The target is a RidA family protein from Caulobacter.

Target sequence: MSIQRIGAATTGTGGNALPFCQATIANGFVFVSGQVPMDENGVLVDGGVVPQTHKVIENIVGILAKAGCTLKDVVKANVWLDDARDFHAFNRVYNSYFGDALPARACVQSPMMVDCKVEIEVIALVPQA

Starting minibinder sequence: SDDDDEENKEDAAVLKRILKVVIAASDEIPRETLIRFLKKILKYIRDQERQGNTHMRESKKMVKDKLRELGIKVN

Co-folded model of the target and the binder:
């Protein structure tokens, strides 16, 4: 059995290769690296948890598509929120994307290594033919 | 009702965001995978229109245009 890697050659902001993939695929599972609300230029989206949650999920959608998955294929979501008071606003946006999928979820308050309001990591199952 | 129409607008806005992301990344998606995705989305759009959602026109055009670019005939 082998591990497929998506985005292994991605270069970080310092010109060096990032020490992680966008995602790995093994035994029918897709493991997506934790996504932060940065655009394609590495710029953090403004406006707090609401626009940032949209951007994080958009980043996840793009990575999942490279693996042939949609949000409905997500089986686990791990969520870090910088401010527990953002929980309701975060959930409203999150539910607009995941309300039909209903993955297992962990959601905790924690600062992230990036100065942002939200980070999400997902695991998906590749659809079987 | 006005509440149903607002839900329909929200569903259309979410779909449009998803489509923009996938189309922008299309060069990194295997061709057969992208075609299956777009066909599934077109079916979803048509189901939404049948249920009365009048806000899907732009998303429908985006999907049809990308499928035609990929050499797939659509009506």

All structures and effects on binding described here are computed predictions, plausible perhaps, but not measurements.

## Variant 1: R17T

Predicted engagement of the target by the R17T variant wanes. In the starting design, the initial template, Arg17 of helix 1 rests against target His54 and forms a salt bridge with target Glu58. Short, neutral threonine presumably cannot replace that pairing, though the variant has no reliable bound structure.

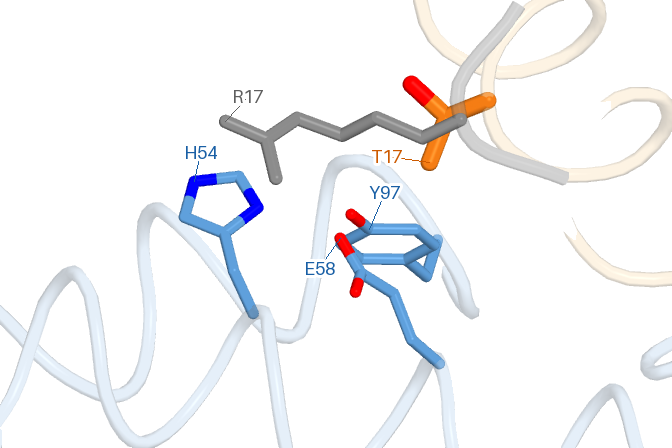
R17T beside target His54, Glu58 and Tyr97, with the old side chain gray, the new one orange and target residues blue. These views use one predicted model apiece and draw its polar contacts as dashes; the text goes by what most predictions agree on, which may be fewer bonds.

## Variant 2: R17E/F37R

The R17E/F37R variant, modelled with the target, seems a much weaker binder. It cannot be placed with confidence. Binder Glu17 may repel target Glu58, while in helix 2 a charge replaces the Phe37 ring that lay against target Thr70. The two effects are not separated.

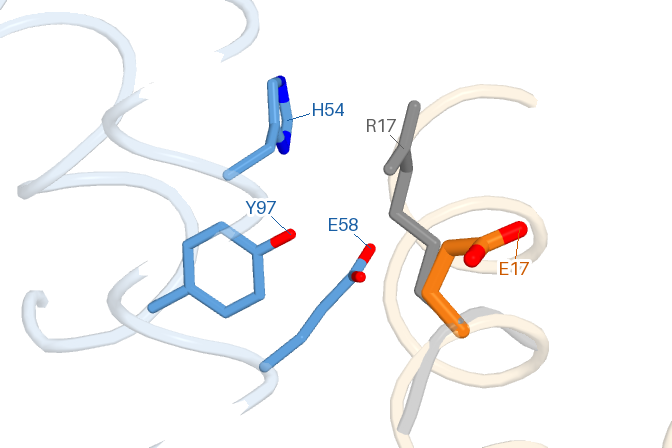
R17E overlaid on the template's pose, with target His54, Glu58 and Tyr97.

## Variant 3: R17N/I18E

With R17N/I18E, the computed consequence is that binding worsens. The template's Ile18, in helix 1, makes a hydrophobic contact with target Val61. The new contacts are uncertain, but placing an acid there and removing the charge of binder Arg17 could both contribute.

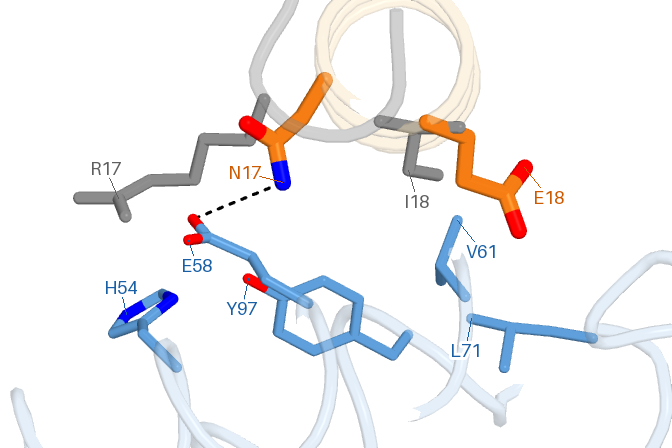
R17N/I18E near target His54, Glu58, Val61, Leu71 and Tyr97.

## Variant 4: I18M

For the I18M variant, binding is predicted to deteriorate. No dependable pose emerges. Methionine is still hydrophobic, so the branched, less flexible shape of binder Ile18 may be what suits target Val61.

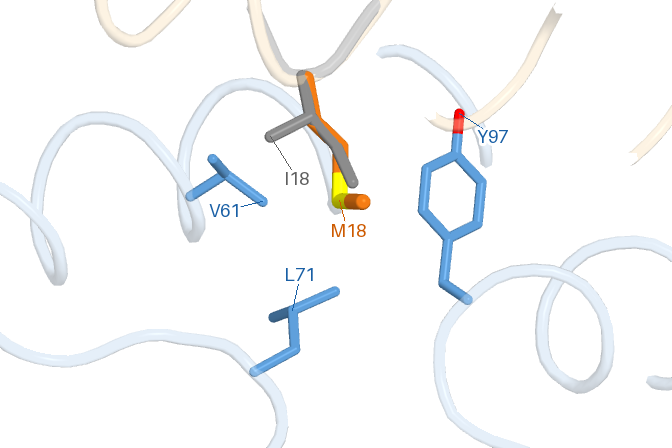
I18M with target Val61, Leu71 and Tyr97.

## Variant 5: I29F

Modelled engagement by the I29F variant falls sharply. Ile29, in the binder's loop, nestles against target Ala65 and Lys66. A rigid aromatic ring may fit poorly there, although the complex is too uncertain to show it. The starting design remains the template.

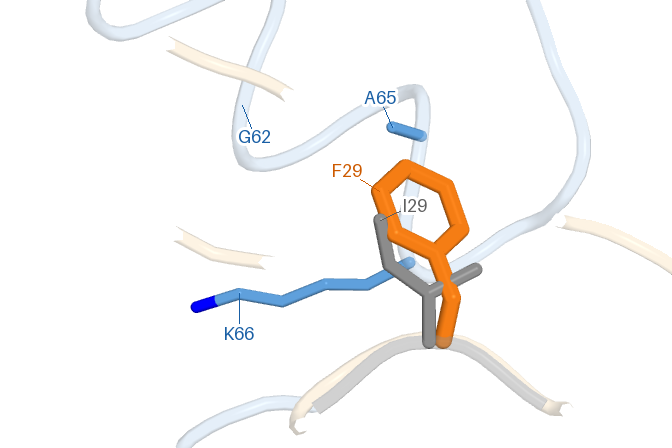
I29F overlaid on the template's pose, with target Gly62, Ala65 and Lys66.

## Variant 6: F37W

Modelled in complex, the F37W variant appears a much stronger binder. Binder Trp37 keeps phenylalanine's contact with target Thr70, reaches target Ala65 and hydrogen-bonds to the backbone of target Cys69. The indole offers a broader face and an NH donor, which likely explains the gain. This variant becomes the template.

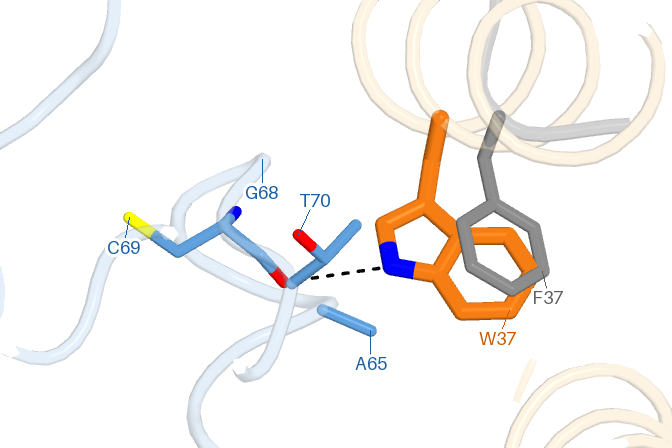
F37W among target Ala65, Gly68, Cys69 and Thr70.

## Variant 7: V21R/I29Y

The predicted consequence of V21R/I29Y is that binding worsens greatly. In the template, Val21 of helix 1 lies against target Glu58, and binder Ile29 against target Ala65 and Lys66. Both replacements add bulk and polarity, but without a trustworthy pose the cause stays open.

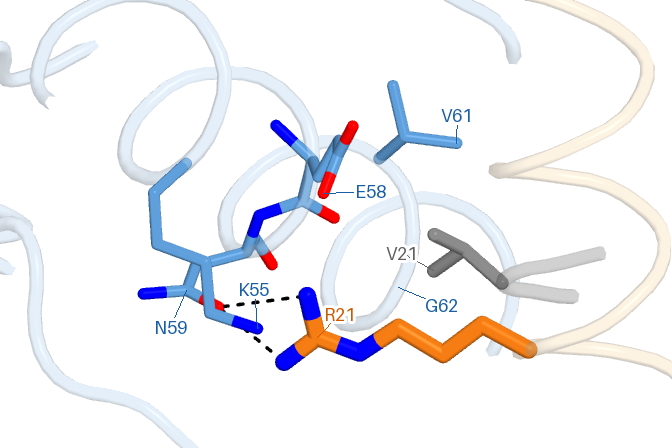
V21R with target Lys55, Glu58, Asn59, Val61 and Gly62.

## Variant 8: R17N

For the R17N variant, binding is expected to deteriorate severely. Its placement is unresolved. Asparagine, now tested alone, lacks the reach and charge that binder Arg17 brings to target His54 and Glu58, and binder Trp37 apparently cannot compensate.

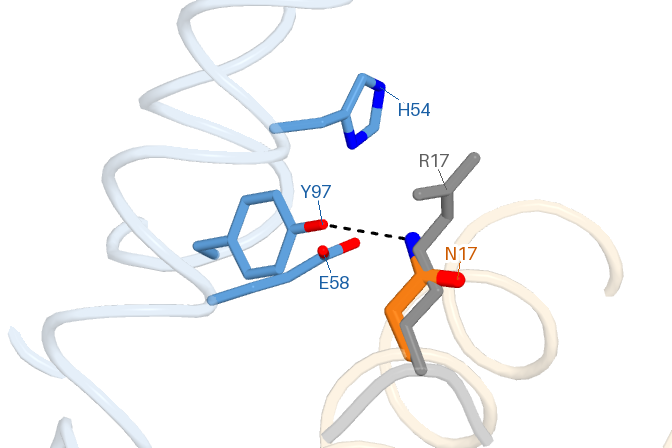
R17N near target His54, Glu58 and Tyr97.

## Variant 9: K40R

Predicted engagement by the K40R variant intensifies greatly. Like lysine before it, Arg40 in binder helix 2 hydrogen-bonds to the backbone of target Gly68 and pairs with target Asp73, but it also meets target Pro127. Binder Trp37 gains contact with target Gly68, and binder Tyr44 with target Lys72. The broad guanidinium group may seat this helix more snugly. K40R joins the template.

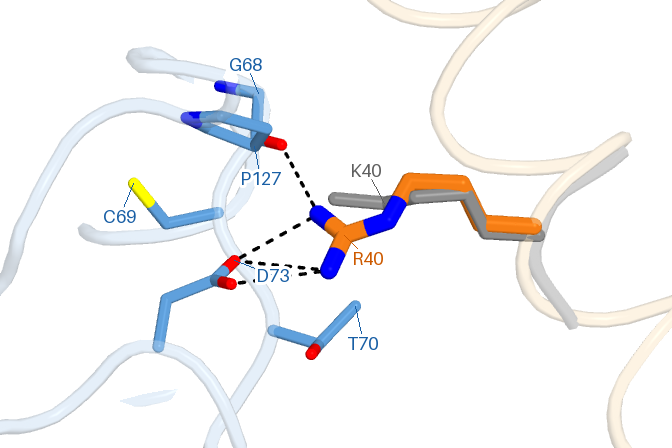
K40R with target Gly68, Cys69, Thr70, Asp73 and Pro127.

## Variant 10: V22L/W37M

The V22L/W37M variant, as modelled, looks a far weaker binder. Position 22 in binder helix 1 trades target Ala65 for Val61. Binder Met37 touches target Ala65, Gly68 and Cys69, but loses Thr70 and the backbone hydrogen bond.

Although binder Thr33 gains target Gly68, binder Ile29 leaves target Lys66, and binder Arg40 loses its hold on target Gly68 and Pro127. This suggests a shifted interface, which either replacement could cause.

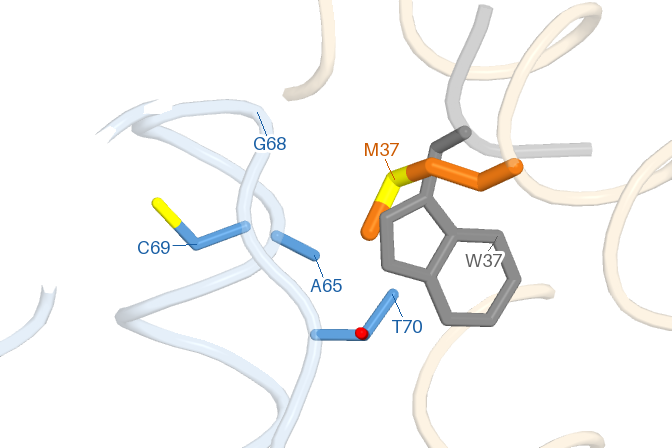
W37M beside target Ala65, Gly68, Cys69 and Thr70.

## Variant 11: E10D/W37R

With E10D/W37R, computed binding worsens greatly. Glu10 in binder helix 1 only grazes target Ser96, and aspartate makes no lasting contact. Binder Arg37 retains only target Thr70. Binder Val22 loses target Ala65, and binder Arg40 loses its polar links to target Gly68 and Asp73. Removing the indole plausibly matters, but neither replacement is tested alone.

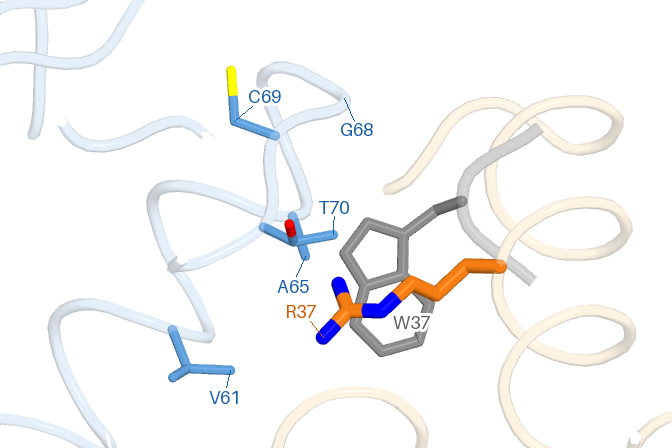
W37R with target Val61, Ala65, Gly68, Cys69 and Thr70.

## Variant 12: V21R/I29M

For the V21R/I29M variant, predicted binding deteriorates steeply. Binder Arg21 keeps contact with target Glu58, adds Gly62, and hydrogen-bonds to the target's Asn59 and Glu58 backbone, but sits near the positive charge of target Lys55. Binder Met29 keeps isoleucine's partners. Repulsion or added flexibility may outweigh the new bonds.

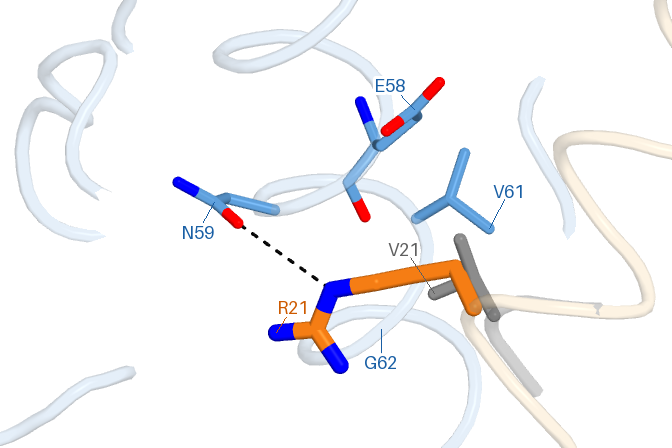
V21R beside target Glu58, Asn59, Val61 and Gly62.

## Variant 13: V21I

Engagement by the V21I variant is predicted to wane. Binder Ile21 lies against target Glu58 as valine does, but binder Arg17 loses contact with target His54. Even a little extra bulk may disturb this neighbour one helical turn away. The template keeps Val21.

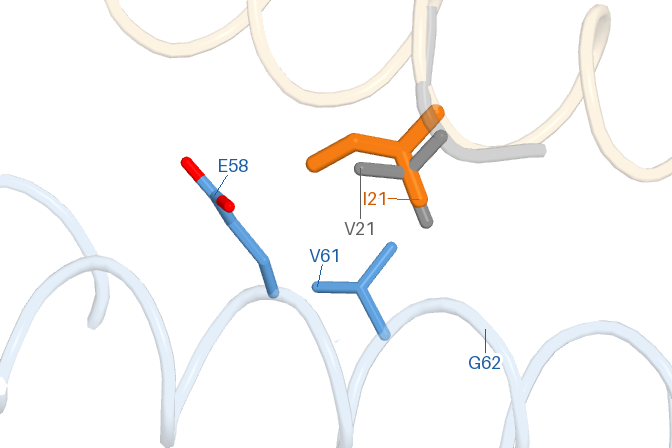
V21I with target Glu58, Val61 and Gly62.

## Variant 14: D11K/V14I

The D11K/V14I variant, modelled on the target, seems a stronger binder. In binder helix 1, Asp11 has no stable partner, whereas Lys11 brushes target Asp100. Binder Ile14 covers target Ser96 and Tyr97 as valine does, and binder Tyr44 loses target Lys72. Better charge matching, fuller packing or both may be responsible. Both replacements enter the template.

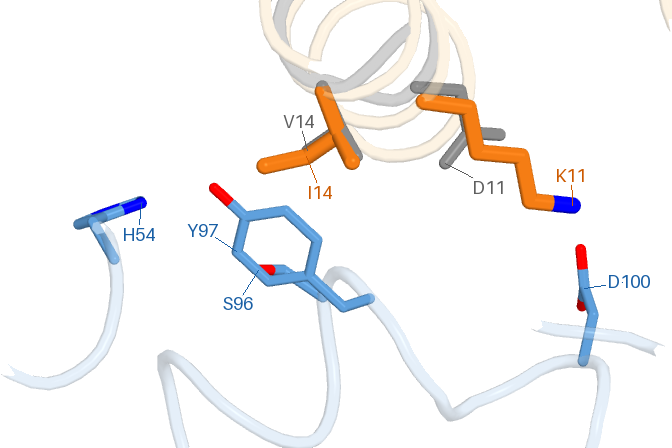
D11K/V14I near target His54, Ser96, Tyr97 and Asp100.

## Variant 15: R40Y

The expected consequence of R40Y is that binding worsens. Binder Tyr40 leans on target Thr70, giving up arginine's links to target Gly68, Asp73 and Pro127, and binder Trp37 also loses target Gly68. A neutral ring seems a poor substitute for a cation beside an aspartate. The template keeps Arg40.

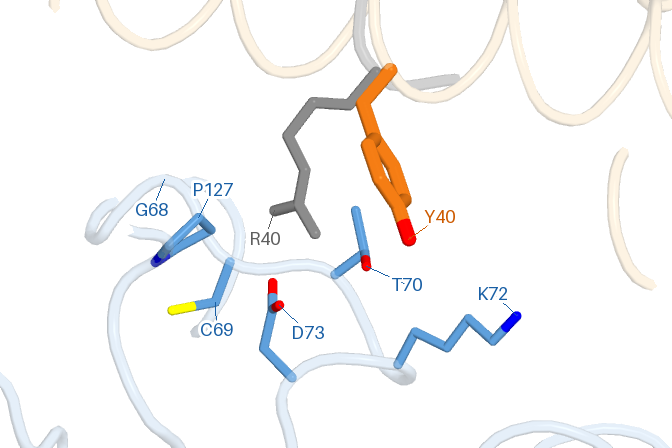
R40Y with target Gly68, Thr70, Lys72, Asp73 and Pro127.

## Variant 16: I18P

For the I18P variant, modelled binding deteriorates drastically. The template's Ile18 contacts target Val61 and Tyr97; proline keeps Val61 but exchanges Tyr97 for target Glu58, and binder Glu10 leaves target Ser96. Lacking a backbone NH, proline probably distorts helix 1. The template is unchanged.

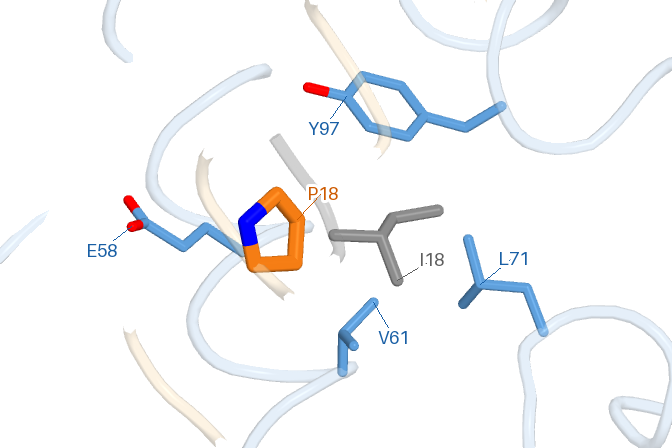
I18P among target Glu58, Val61, Leu71 and Tyr97.

## The best design and what the target favors

The best design carries D11K/V14I/F37W/K40R and is predicted to bind far better than the start, with a confidently modelled interface.

Final sequence: SDDDDEENKEKAAILKRILKVVIAASDEIPRETLIRWLKRILKYIRDQERQGNTHMRESKKMVKDKLRELGIKVN

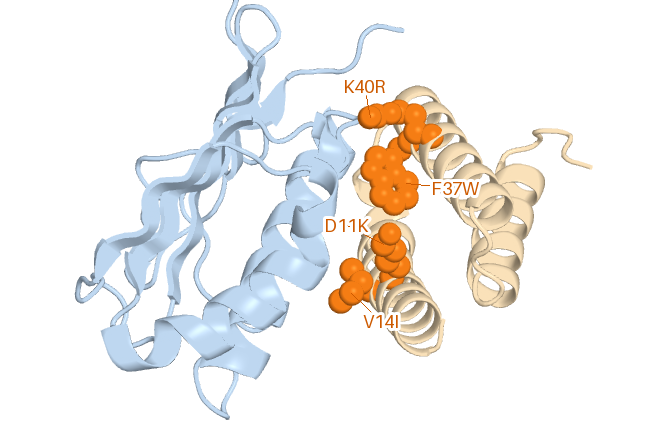
The whole final complex, with the target pale blue, the binder pale orange and the side chains of D11K/V14I/F37W/K40R as orange spheres.

On binder helix 2, the predictions favor tryptophan at 37, covering target Ala65, Gly68 and Thr70 and bonding to the Cys69 backbone, and arginine at 40, linking target Gly68, Asp73 and Pro127. On helix 1, they favor a long cation, Arg17, opposite target Glu58.

Branched aliphatic side chains carry much of the rest: binder Ile14 and Ile18 around target Ser96, Tyr97 and Val61, binder Val21 against target Glu58, and binder Val22 and Ile29 around target Ala65. Ile14 and Lys11 are supported only as a pair, and the salt bridge from binder Glu28 to target Lys66 is retained but untested.

The predictions disfavor short or acidic residues at binder position 17, methionine or proline at 18, added bulk at 21, and aromatic rings at 29 or 40. Both variants that remove Trp37 also fare much worse, though each carries a second replacement.